Engineer: The target is a nuclear transport factor 2 family protein from Pseudoalteromonas xiamenensis: MKRFLGLILVMLCTSVSANDSLQSTVDAYFSTYAKRTDFETFMAFYAEEATLKDVVYGYVAKNKAQIASFFDWSSGQFSTLDSQPTLTITQQMINQHSVVTKGTFNVFSFNGKTMGPWEFVIWQEFNASGKIVLQEDWINYTPKKIMVGE

The starting design is a 67-residue minibinder: QPVDVRALIRRAARRLRAARRNAGDMDDDEEADAAVDIVREVLEEDGVTDMSPESVIFVVIMVLEEV

Backbone model:
């Protein structure tokens, strides 16, 4: 009479690399933002309970509907220089569910007035579904013009 | 009729300059807060109801640059 202990190993292999999936999501987010043409796709990156803060001006959106109201790309007359994206990324760090993106909002026109460029750092936290649940926009709204002696 | 943002900015800037003179001493945070309040007042007076909060920040920045 031999006792063999049968080890039943149930492996649930979920071999999705979180960094690869999150990297693709974040790339799509900033590509959509840089084009500034598809607001529905842009808003789809946010979870329903997402919060967003504009840190410099202290504006807080407490859910996806308020984030949509904050951004509302149909508000005003917005344009970039011809063929220019609205933003350029210079650095990005991904750690588990957190993404920190450094870049510049490029020069644009809003209702006939020139704005930017503005350097930024955007902090994002994502849920397990790959949706943004927290965003902090650290935007340097003080465009510096270097005064060169002539 | 489209909103004349240039005229709106100039009107808000005149009010902000007056507020700075009347206060006598206004730091950058106080000036930014006053600019937000003034821009909201001017938008309301002009019946502008469809400007997003992000766009209001753009107008506030333009007013601060104007003064």

Where do they meet?

Analyst: The binder's third helix lies against a largely aromatic target surface, including Y57, Y59, F70, F71, F108, F110, W118 and Y141. The preceding loop hydrogen-bonds to target S75, and helix 1 touches target N111 and K113. All structures and binding effects here are computed estimates, untested by experiment. Each step is compared with the baseline, the best design so far.

Engineer: What does P53Q do? This helix 3 proline rests against target Y59 and F70.

Analyst: Predicted binding is far weaker, and the binder has no reliable placement. Proline's compact ring probably suits those aromatics better than a flexible, polar glutamine.

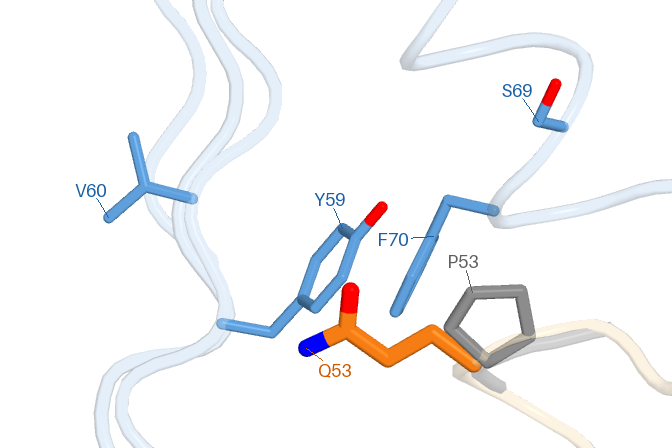
P53Q overlaid on the baseline pose near target Y59 and F70, with the old side chain gray, the new one orange and target residues blue. Dashes in these pictures mark polar contacts in a single prediction; only those that persist from model to model count as bonds in the text.

Engineer: And E54Q? The glutamate touches target F70 and F71, with a backbone-to-backbone hydrogen bond to F70.

Analyst: It ranks better and becomes the baseline. Glutamine keeps the same contacts, so the gain may come from removing a charge beside nonpolar rings.

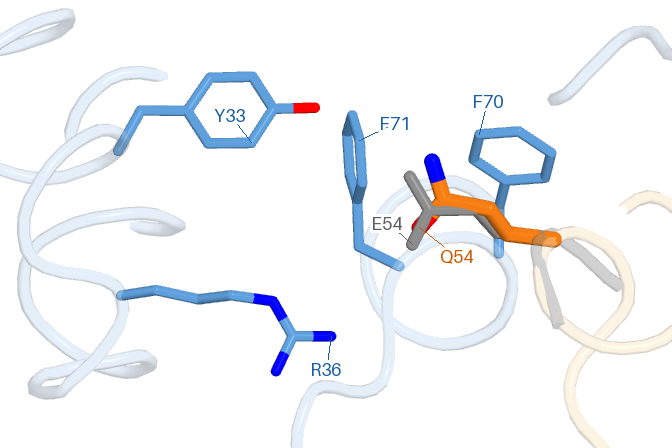
E54Q with target Y33, R36, F70 and F71.

Engineer: What about V5K+S52H+F58V+M62Y? On the target, V5 touches N111, S52 bonds to S75, and F58 and M62 share the patch around F110 and M115.

Analyst: Computed binding drops sharply, leaving no dependable pose. Losing the large F58 ring is a plausible cause, but no mutation is isolated.

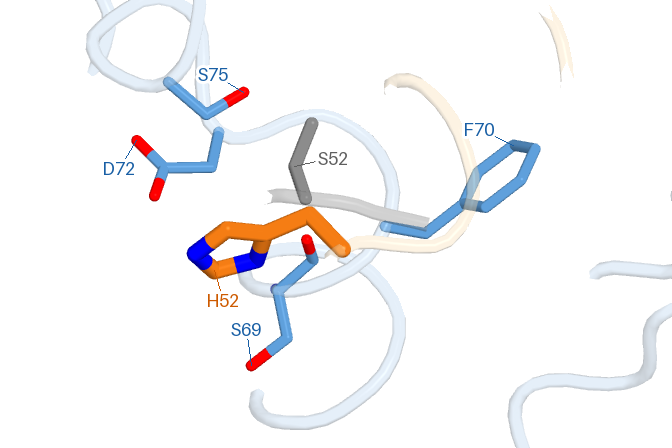
S52H beside target S69, F70, D72 and S75.

Engineer: D37A changes a helix 2 residue with no stable target contact. Does it matter?

Analyst: The ranking is about the same, so the baseline stays. Alanine makes no lasting contact either, which likely explains it.

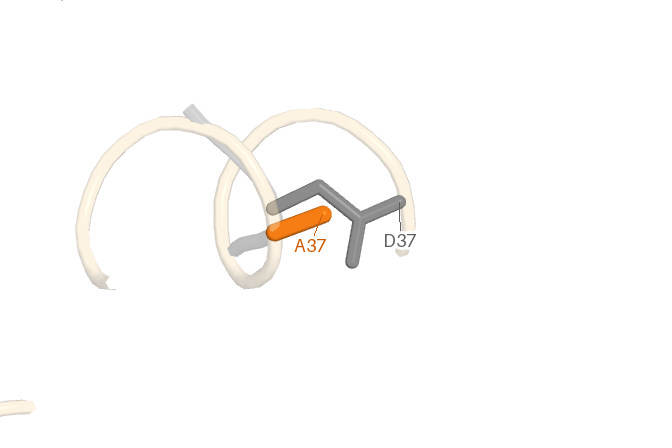
D37A, with no target residue near enough to draw.

Engineer: How does S52Q+S55T+F58V+M62D fare? Both serines bond to target S75, while S55, F58 and M62 touch target F110.

Analyst: It is much less likely to bind, by the model, and finds no convincing placement. A smaller side chain and a new charge may both suit the hydrophobic patch poorly, though the serine mutations could contribute.

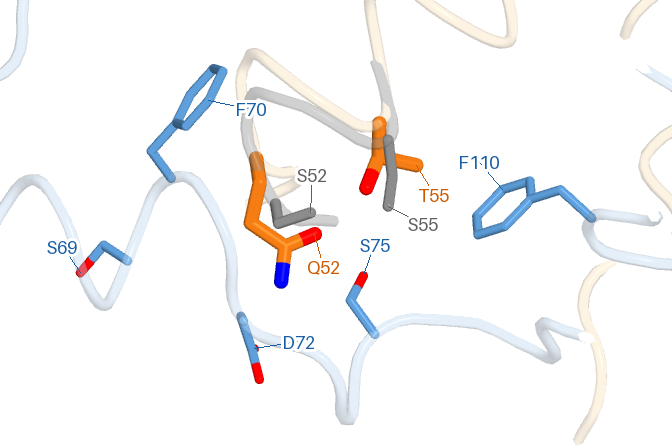
S52Q+S55T overlaid on the baseline pose near target D72, S75 and F110.

Engineer: And D28W+S52Y+S55T+I57Y? Besides those serines, it changes D28 in helix 2, which grazes target K144, and I57, which sits against target Y57, F70 and Y141.

Analyst: This ranks far worse, with no trustworthy pose. Bulky rings may crowd the interface, but the blame cannot be divided.

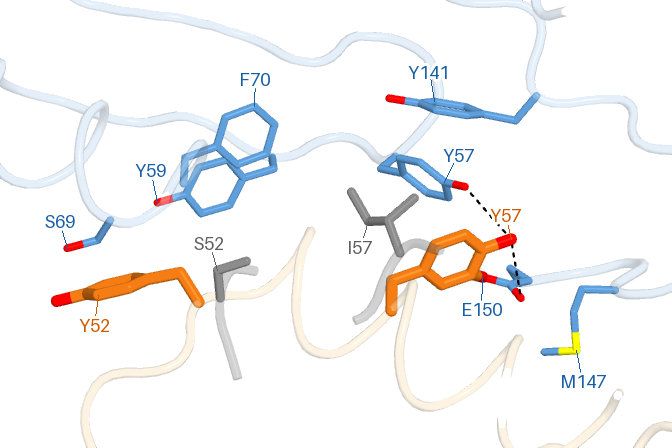
I57Y+S52Y among target Y57, Y59, F70 and Y141.

Engineer: I61V shortens a helix 3 residue touching target Y57, M115, W118 and Y141. What follows?

Analyst: Predicted binding is stronger, and the mutation is kept. Valine retains target Y57 and Y141. Elsewhere, V5 gains a backbone hydrogen bond with target N111, R6 reaches target K113 and L64 meets target Y57, while F58 and M62 lose target F110. The smaller residue may let the binder settle differently.

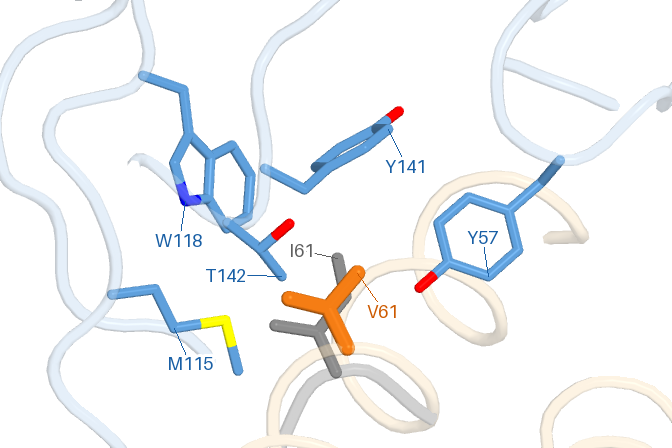
I61V with target Y57, M115, W118 and Y141.

Engineer: What about F58M? The ring now contacts target F108, M115 and W118.

Analyst: That is expected to hurt greatly. Methionine touches target F108, F110 and W118, but helix 1 loses contacts along target N111 to K113. A flexible chain probably fills this aromatic pocket less well than a flat ring.

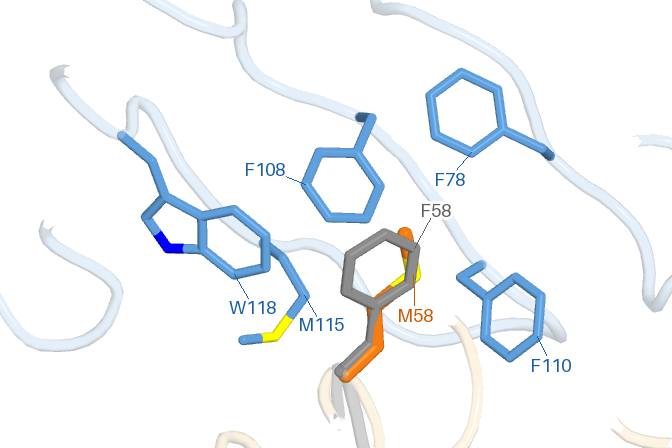
F58M among target F108, F110, M115 and W118.

Engineer: And M51E, in the loop before helix 3? The methionine leans on target F110.

Analyst: Computed binding goes far down. Glutamate hydrogen-bonds to target S75 instead, and binder V3 and V5 lose their bonds to target N111. The new bond apparently cannot replace the nonpolar packing.

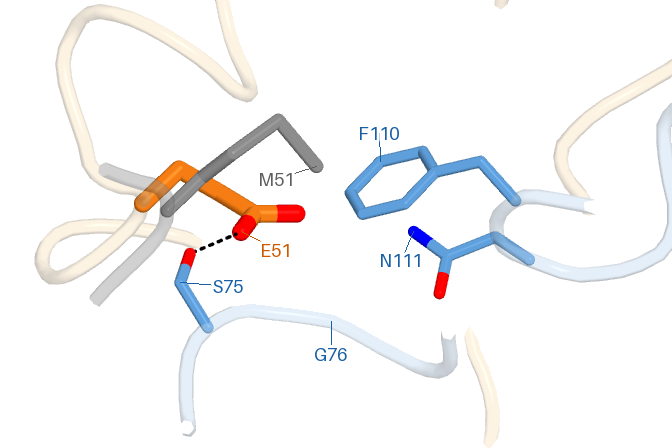
M51E near target S75, F110 and N111.

Engineer: I9N replaces a helix 1 residue lying against target K113. What happens?

Analyst: It ranks worse. Asparagine has no persistent target contact, and binder V3 and V5 again lose their bonds to target N111. Isoleucine may help position this end of the binder in the current baseline.

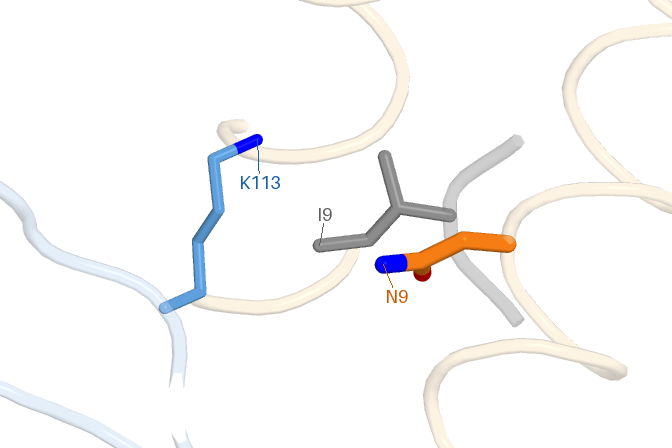
I9N beside target K113.

Engineer: How about P2L? This proline in the N-terminal loop touches target Q77.

Analyst: Predicted binding is weaker. Leucine still touches Q77, so the local contact does not explain it. R6 loses target K113 and L64 loses target Y57, suggesting a wider shift.

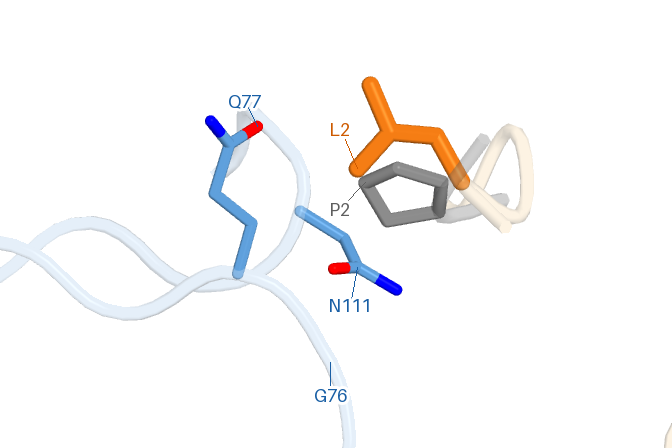
P2L near target G76, Q77 and N111.

Engineer: What of I9T+A32R+E41R+V60T? I9 touches target K113 and V60 touches target Y57, while A32 and E41 in helix 2 have no regular target partner.

Analyst: Computed binding goes up, and all four enter the baseline. R32 hydrogen-bonds to the backbone of target V56 and lies against V56 and Y57. T60 keeps target Y57, binder V36 joins it, and T9 and R41 make no stable contact. Recruiting helix 2 may outweigh losing the I9 contact, although no mutation earns the credit alone.

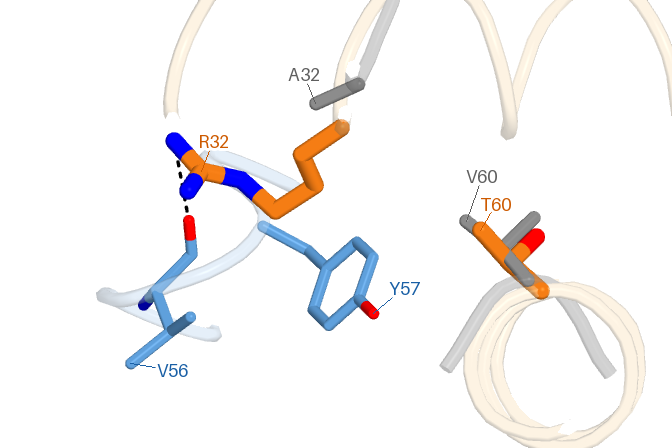
A32R+V60T with target V56 and Y57.

Engineer: And R32I+S52N+S55A+V61F? R32 has those contacts, both serines bond to target S75, and V61 now touches target Y57, M115, W118 and Y141.

Analyst: The design ranks much worse. N52 adds bonds to the backbone of target F70 and F71, but I32 loses contact, A55 loses its hydrogen bond, and F61 trades target M115 and W118 for T142. Together the losses seem to outweigh the gains.

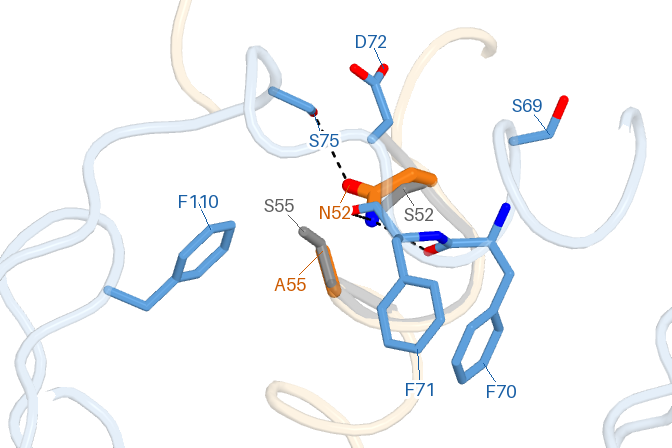
S52N+S55A near target F70, F71, S75 and F110.

Engineer: Q54L revisits the residue against target F70 and F71. How does leucine do?

Analyst: Predicted binding is essentially unchanged, so glutamine stays. Leucine preserves the packing and backbone bond, consistent with neutrality mattering more here than the amide.

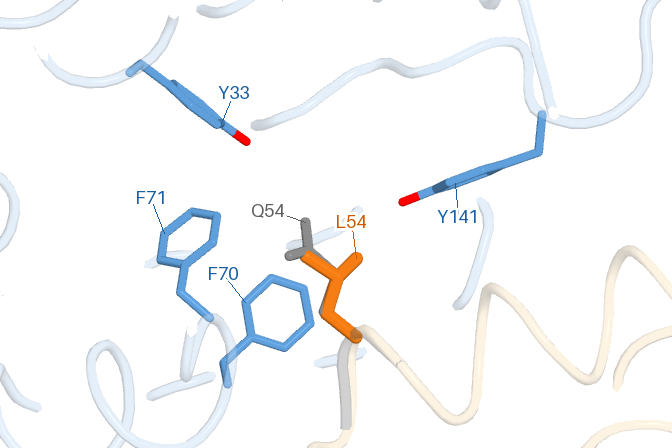
Q54L with target Y33, F70, F71 and Y141.

Engineer: What about R6L+V36F+F58K+E66A? On the target, R6 bonds to the G112 backbone, V36 touches Y57, F58 meets F108, F110 and W118, and E66 forms a salt bridge with K113.

Analyst: By the model, it is less likely to bind. L6 and A66 lose their contacts, while F36 keeps target Y57. K58 lies among the aromatics, near positively charged target R36. Repulsion and the lost polar contacts could each contribute.

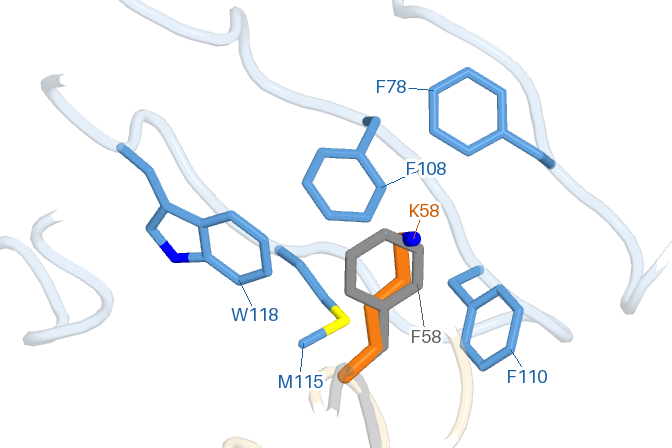
F58K among target F78, F108, F110 and W118.

Engineer: And F58H alone, against the same target F108, F110 and W118?

Analyst: It is expected to hurt. Histidine touches target F108, M115 and W118, and binder S52 and S55 lose side-chain bonds to target S75. Its smaller, more polar ring probably matches the pocket less well.

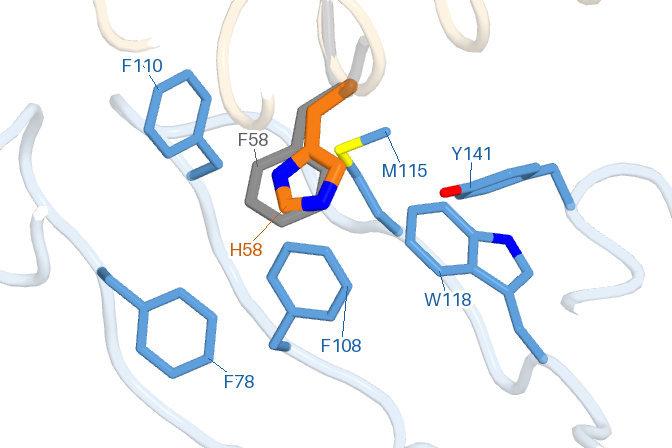
F58H among target F108, F110, M115 and W118.

Engineer: How does R40Y+Q54V+F58Y+E65Y compare? Q54 and F58 hold their aromatic contacts, while R40 and E65 only brush target Y59 and P143, respectively.

Analyst: Computed binding goes down. V54 keeps its contacts and Y58 adds target F78 and M115, but Y40 and Y65 find no stable partner, and S52 loses a bond to target S75. Burying the Y58 hydroxyl may be costly, though this step cannot establish that.

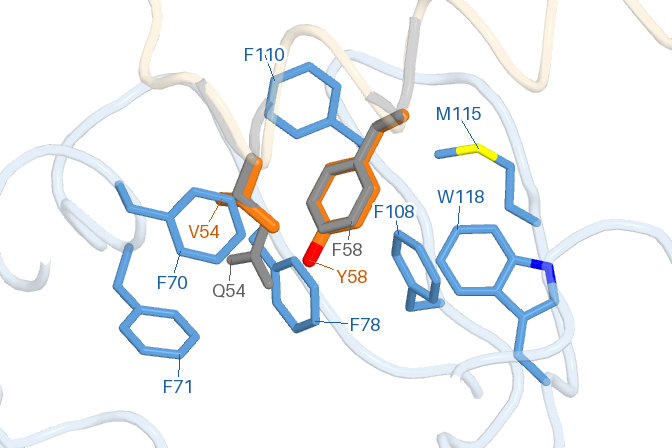
F58Y+Q54V with target F70, F71, F108, F110 and W118.

Engineer: Which design is best overall?

Analyst: The one carrying I9T+A32R+E41R+E54Q+V60T+I61V, which ranks far better than the start and has a confidently predicted interface: QPVDVRALTRRAARRLRAARRNAGDMDDDEERDAAVDIVRRVLEEDGVTDMSPQSVIFVTVMVLEEV

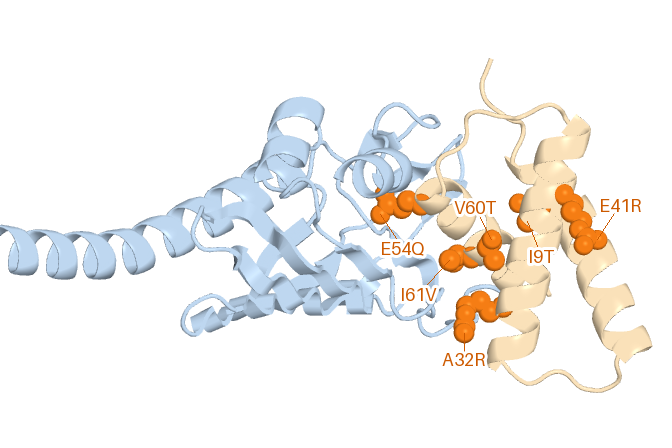
The final complex, with the target pale blue, the binder pale orange and side chains that differ from the start as orange spheres.

Engineer: So what does this target want from a binder?

Analyst: The predictions favor a closely fitted, mostly nonpolar face on helix 3: proline at 53, neutral glutamine or leucine at 54, phenylalanine at 58 and compact valine at 61, alongside the retained I57 and M62. They also favor keeping P2 and M51. At the edges, the best design has S52 and S55 bonding to target S75, R32 reaching target V56 and Y57, and E66 pairing with target K113, though evidence for those comes from contacts and combined mutations. The predictions argue against replacing the F58 ring, putting charge against the aromatic surface, or adding several bulky residues at once.